Side-chain replacements in a nanobody against 5-hydroxyisourate hydrolase

An arginine on a strand of 5-hydroxyisourate hydrolase marked the site addressed by this nanobody, offering both a charged tip for a salt bridge and a long stem for packing. Every structure and outcome described here was computed, and none was confirmed by experiment.

Target sequence: MSASTTGRITTHVLDTATGRPGAGMAVTLVRLSPGAREPIGRFVTSADGRCDGPLLQGAAMTSGVYELTFDVSGWRGDATGFYDEIPIRFRVSDAAAHHHVPLILSPYGYSTYRGS

Starting nanobody: EVQLVESGGGLVQPGGSLTLSCAASGFTVSTDPAAWYRQAPGKKRELVAGISERGRTNYMDSVKGRFTISRDNAKNSVYLQMNSLRAEDTAVYYCATALEYSQSMDGLISFKTLWGQGTLVTVSS

Modelled complex:
């Protein structure tokens, strides 16, 4: 199997309070190492709550620790919500694998998981 | 230093057209995702149109075919062309992009949405 064309990081935002996609949410991806944070990219979710393709893919995928940050308060547009930012830190052990890391958002809780 | 400034709003009759402009200063929009949002009185702010860092566009269903988002790198600006305007399009329209901020403490990098001030569009006869 080709490893160079299959690895990717993707996300999706679902807003359980409305049952609709979390459209228009700013999302960032960084790679972490001791004492350093490497910015990978900045994204805004589309009308379906997804980004325009993978956040990272192909030869740029390397094993390591990554963090997605979701700007929930910016997306909601008011200061009364419980969540400000939601960081999700995860490890990529197999850089050839697809890492789908969604945010399933409720007013006072959220879920994430590793999908494919 | 870093800001987005919307312009082009106003009063227009149903069926009319407006072009909204969003000028960026202190950063370049050519590789950043950008979007237009609107907020009508008593309603949540909603995404109207987006343009990805790769230039792919997306629209809410009620504006497809009537609105067009575009980016002009020479003018460092994002636009929303609005045609066939309806009363329900009345709202304050906001331009937004993701902006990178860093904090000095190790392990903290904050990225925030940068918003413009908004421009009012009123569609009424």
């Amino acid at each position: 199997m080709s490893a160079s064309t299959t690895g990717r990081i993707t996300t999706h935002v679902l807003d359980t309070a409305t049952g609709r996609p979390g459209a228009g949410m700013a999302v960032t991806l960084v790679r972490l190492s001791p004492g350093a944070r490497e910015p990978i990219g900045r994204f805004v979710t589309s009308a379906d709550g997804r980004c325009d393709g993978p956040l990272l893919q192909g030869a740029a995928m390397t094993s390591g620790v990554y963090e997605l940050t979701f700007d929930v308060s910016g997306w909601r547009g008011d200061a009364t919500g419980f969540y400000d930012e939601i960081p999700i830190r995860f490890r990529v052990s197999d850089a050839a694998a697809h890492h789908h890391v969604p945010l399933i958002l409720s007013p006072y809780g959220y879920s994430t998981y590793r999908g494919s | 230093e870093v800001q987005l400034v919307e312009s082009g709003g106003g009063l227009v009759q149903p069926g009319g057209s407006l072009t909204l402009s969003c000028a960026a200063s202190g950063f370049t929009v050519s590789t950043d995702p950008a979007a237009w949002y609107r907020q009508a009185p008593g309603k949540k702010r909603e995404l109207v149109a987006g343009i990805s860092e790769r230039g792919r566009t997306n629209y809410m269903d009620s504006v497809k075919g009537r609105f067009t988002i575009s980016r002009d790198n020479a003018k460092n600006s994002v636009y929303l062309q609005m045609n066939s305007l309806r009363a329900e399009d009345t709202a304050v329209y906001y331009c937004a992009t993701a902006l990178e901020y860093s904090q000095s403490m190790d392990g903290l990098i904050s990225f925030k949405t940068l918003w413009g001030q908004g421009t009012l569009v009123t569609v009424s006869s």

Residues are numbered sequentially along each chain, without an antibody numbering scheme. The arginine, target R42, initially met D32 and P33 from the binder's CDR1 loop and E100 and F111 from CDR3. CDR2 gathered around target D52, while the framework also lay against the target. Each variant was compared with the baseline, meaning the best design up to that point.

The first replacement was K112Q, at a CDR3 lysine that only grazed target D71. Judged against the baseline, it conferred diminished predicted binding. The variant could not be placed reliably on the target, so its contacts were unknown, but removing a positive charge near an aspartate may have cost some attraction.

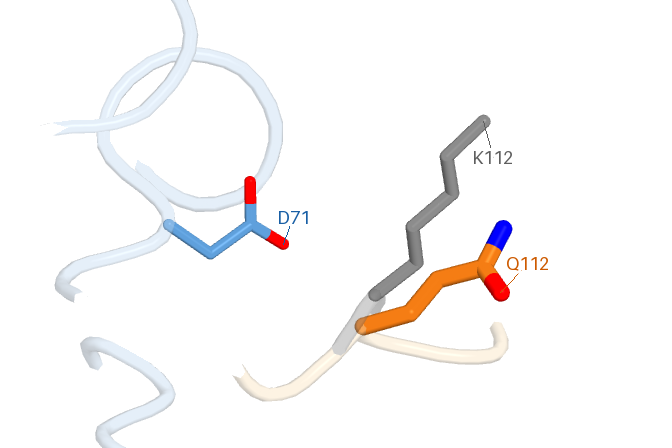
Binder K112Q overlaid on the baseline pose near target D71, with the old side chain gray, the new one orange and target residues blue. Only one of the repeated predictions is pictured each time, with dashes for its possible hydrogen bonds; only those that persist from model to model count as bonds in the text.

F111N put a small amide in place of the CDR3 ring that rested on target T28 and R42. This replacement was predicted to weaken binding. No dependable pose emerged, though asparagine was probably too polar to take over the ring's packing.

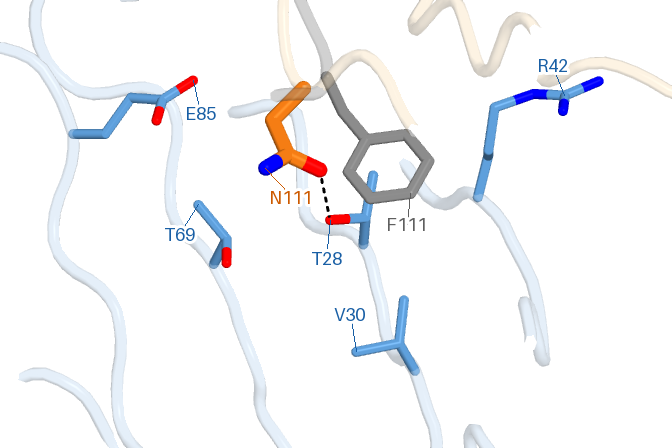
Binder F111N with target T28, V30, R42, T69 and E85.

D106L exchanged a CDR3 aspartate, in glancing contact with target G35 and A36, for hydrophobic leucine. One would expect this variant, compared with the baseline, to bind more weakly. Its placement was uncertain, and the aspartate's faint contacts did not explain the loss.

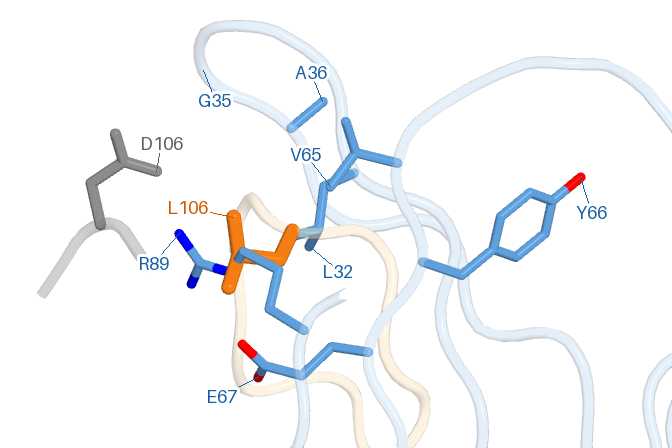
Binder D106L overlaid on the baseline pose near target G35 and A36.

T113R altered a CDR3 threonine that hydrogen-bonded to target D71 through both backbone and side chain. In this variant, the binder's modelled hold on the target was weaker. No trustworthy contacts could be assigned. Although arginine can pair with aspartate, its length may have been unsuited to the close spacing of the threonine's bonds.

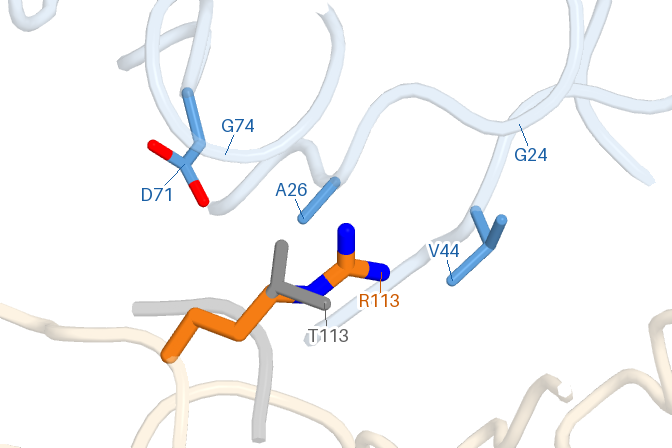
Binder T113R with target G24, A26, V44, D71 and G74.

F111W enlarged the CDR3 ring lying against target T28 and R42. Relative to the baseline, it reduced predicted binding. The binding geometry was unresolved, but tryptophan may have been too bulky for the space over the target's strands.

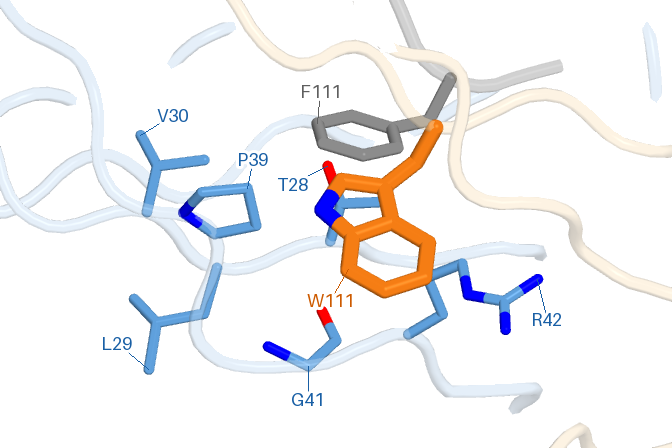
Binder F111W overlaid on the baseline pose near target T28, V30, P39 and R42.

N58H changed a CDR2 asparagine that leaned on target S46 and hydrogen-bonded to the backbone of target A47. The replacement weakened computed binding and yielded no reliable complex. A histidine ring may have been unable to put a polar atom where the amide had held one.

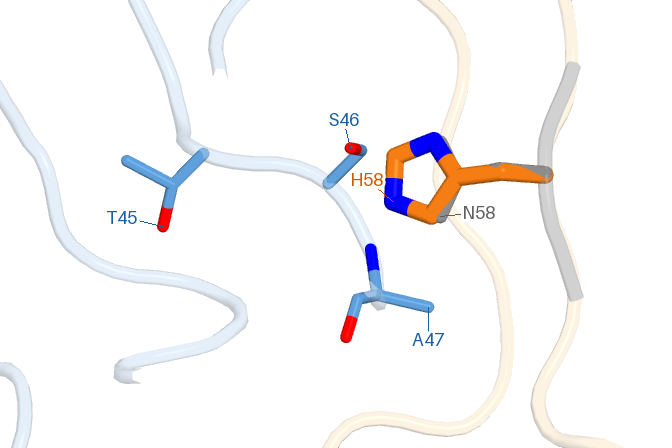
Binder N58H overlaid on the baseline pose near target T45, S46 and A47.

R54S shortened a CDR2 arginine that formed hydrogen bonds with the backbone of target D52 and P54. This variant would be expected to bind less tightly than the baseline. Its pose remained in doubt, but serine presumably could not span the distance to that target loop.

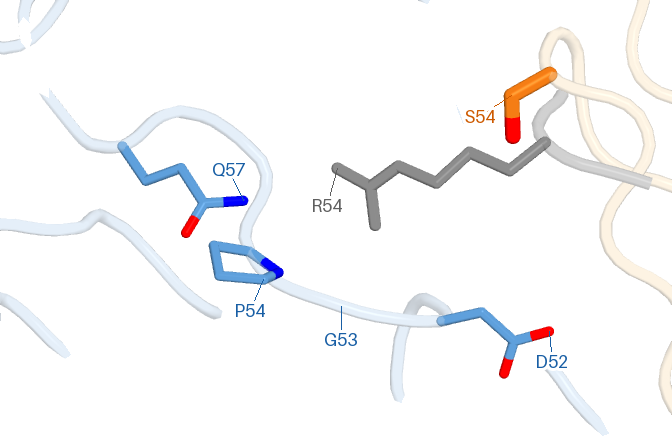
Binder R54S with target D52, G53, P54 and Q57.

S52N lengthened the CDR2 serine that sat against target D52 and hydrogen-bonded to it. The binder's predicted hold was weaker, and no arrangement of the two proteins was convincing. Asparagine can also donate a hydrogen bond, so its extra size was the likelier difficulty.

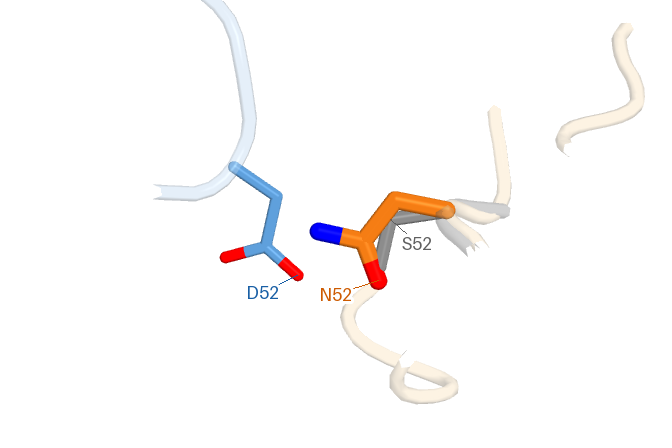
Binder S52N overlaid on the baseline pose beside target D52.

F111R introduced a positive charge where the CDR3 phenylalanine had covered target T28 and R42. Judged against the baseline, still the starting design, it conferred poorer predicted binding. Its contacts could not be established, although repulsion from target R42 and the loss of a nonpolar surface were plausible causes.

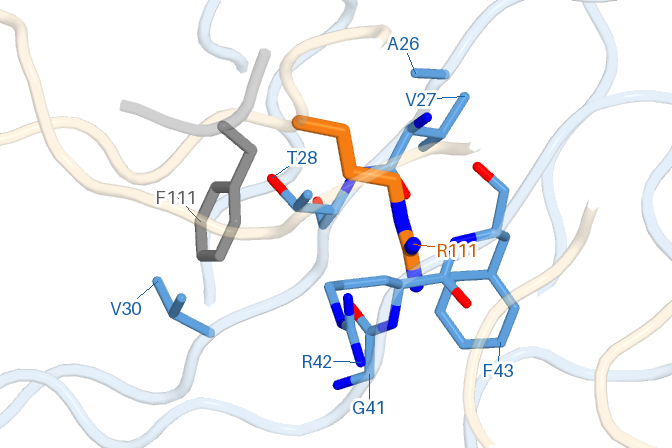
Binder F111R overlaid on the baseline pose near target A26, T28 and R42.

E100Y replaced a CDR3 glutamate that lay against target P39 and R42. It was predicted to strengthen binding, and the variant became the baseline. The tyrosine made no consistent target contact in this model, so direct contacts did not explain the gain. The glutamate had formed no salt bridge with the arginine, and its charge may have been of little use there.

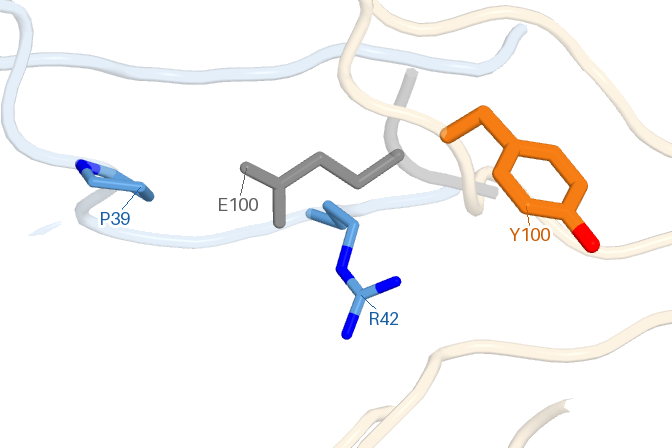
Binder E100Y with target P39 and R42.

T113H placed a ring at the CDR3 position whose backbone and hydroxyl bonded to target D71. One would expect this variant to bind far more weakly than the baseline. No credible pose was obtained. Together with the arginine result, this suggested that the approach to the aspartate depended on a small hydrogen-bonding side chain.

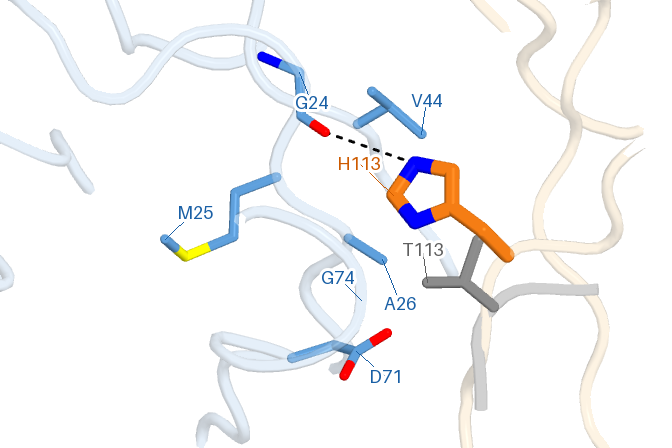
Binder T113H with target G24, A26, D71 and G74.

F111I substituted a branched aliphatic side chain for the CDR3 phenylalanine, which in this baseline rested only on target T28. The binder's modelled hold was stronger, and the replacement was carried forward with E100Y.

Isoleucine fitted against target A26, V27, T28, R42, T69 and D71. Elsewhere, binder D32 gained packing against target R42, binder I109 met target V30, and binder S110 hydrogen-bonded to target E85, while binder E53 lost contact with target F43. A compact nonpolar group apparently settled onto these strands more closely than a ring, an interpretation consistent with the results for polar asparagine, bulky tryptophan and charged arginine.

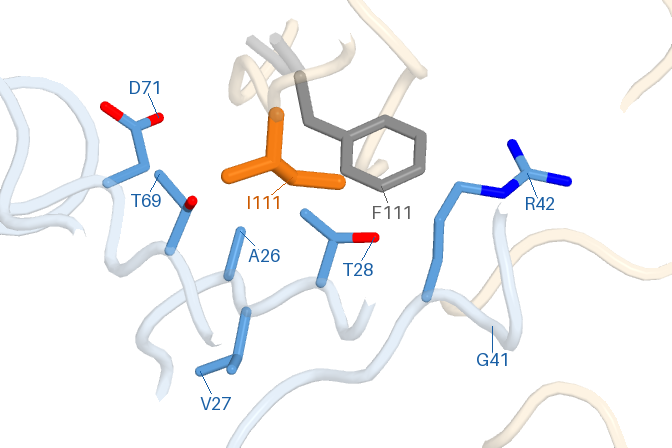
Binder F111I with target A26, V27, T28, R42, T69 and D71.

P33Y replaced the CDR1 proline nestled against target R42, F43 and V44. Against the baseline, it conferred greatly diminished predicted binding, and the binder's position became uncertain. Tyrosine may have crowded the target strand, and the loop may also have lost the backbone restraint that proline supplies.

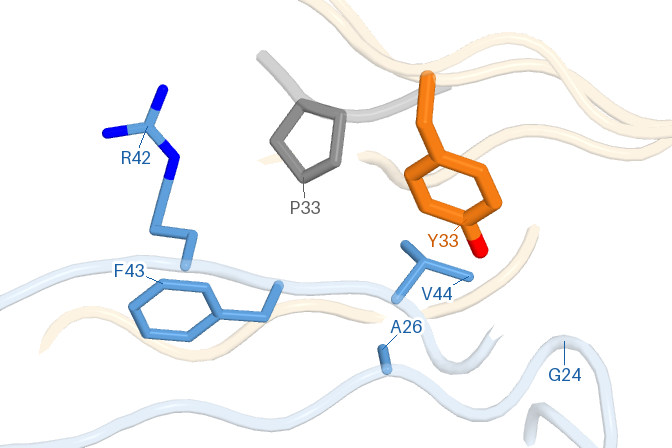
Binder P33Y with target G24, A26, R42, F43 and V44.

A34M lengthened a CDR1 alanine that had no persistent contact with the target. The replacement strengthened computed binding and joined the baseline.

Methionine made no lasting target contact either, but other residues shifted. Binder E53 regained target F43, binder R54 gained a hydrogen bond to the backbone of target P54, and binder A98 met target A26. Binder D32 lost its packing against target R42, while binder T113 and W115 lost their contacts with target G74. The effect was probably indirect, perhaps arising from packing within the nanobody that adjusted its loops.

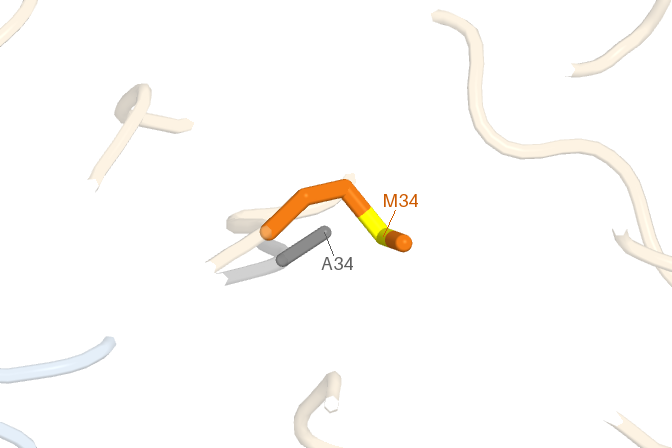
Binder A34M, with no target residue close enough to be drawn.

K112R kept the positive charge of the CDR3 lysine that brushed target D71. One would expect this variant to bind about as tightly as the baseline, and the lysine was retained. Arginine formed salt bridges with target D71, D84 and E85, yet these brought no clear benefit, possibly because exposed ion pairs compete with water. Alongside K112Q, this suggested that the charge mattered more than the group carrying it.

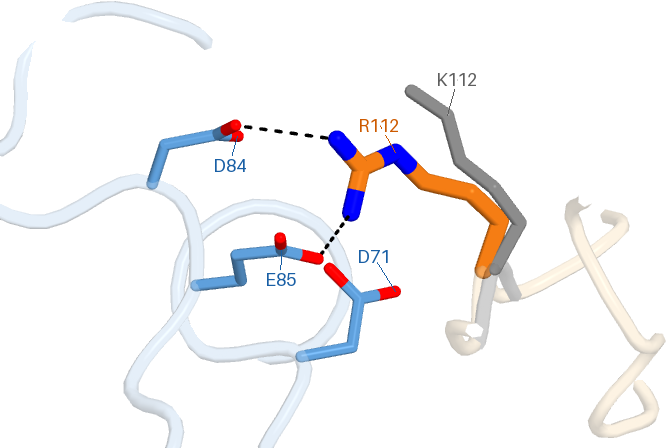
Binder K112R with target D71, D84 and E85.

D32H exchanged the CDR1 aspartate, salt-bridged to target R42, for histidine. In this variant, the binder's predicted hold was much weaker. The complex could not be modelled with confidence, but a largely neutral ring was unlikely to replace a carboxylate as the arginine's partner.

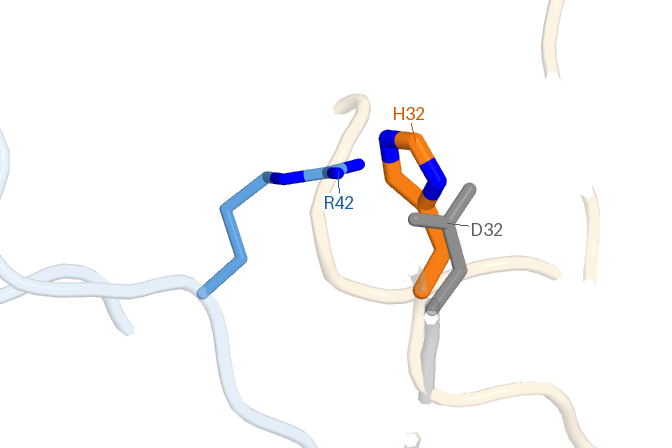
Binder D32H overlaid on the baseline pose beside target R42.

The best design overall carried A34M, E100Y and F111I. Its interface was modelled with confidence, and it was predicted to bind far better than the starting nanobody. In this complex, binder Y100 did lie against the target, at P39, G41 and R42.

Final nanobody: EVQLVESGGGLVQPGGSLTLSCAASGFTVSTDPMAWYRQAPGKKRELVAGISERGRTNYMDSVKGRFTISRDNAKNSVYLQMNSLRAEDTAVYYCATALYYSQSMDGLISIKTLWGQGTLVTVSS

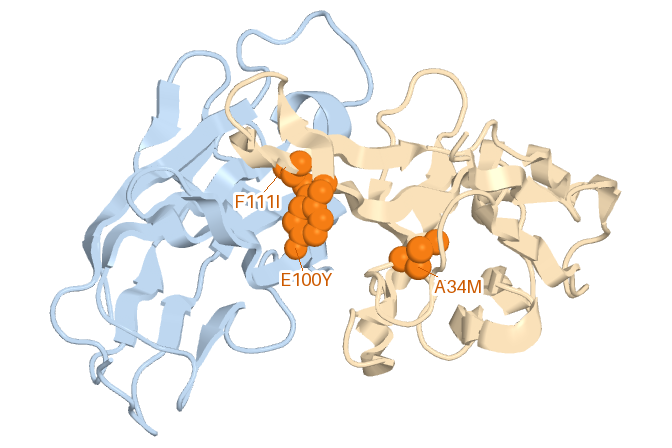
The whole final complex, with the target pale blue, the binder pale orange and the side chains that differ from the start as orange spheres.

The predictions favored a binder that surrounded target R42, with an aspartate at binder position 32 to pair with its charge, a proline at 33 against its strand, and a compact hydrophobic isoleucine at 111. They also preferred tyrosine to glutamate at binder position 100 and methionine to alanine at 34, the latter without direct contact. Near target D71, they favored threonine at binder position 113 and either lysine or arginine at 112. In CDR2, they favored the short S52 and long R54 for hydrogen bonds to the loop around target D52, and the amide of binder N58 for the backbone of target A47.

By the same predictions, the changes to avoid in the binder were larger side chains at 33, 52, 58 and 113, a polar, charged or oversized residue at 111, and loss of the charged residues at 32, 54, 106 and 112. The heaviest predicted penalties came from placing aromatic rings at binder positions 32, 33 and 113, where small side chains met target R42 and D71.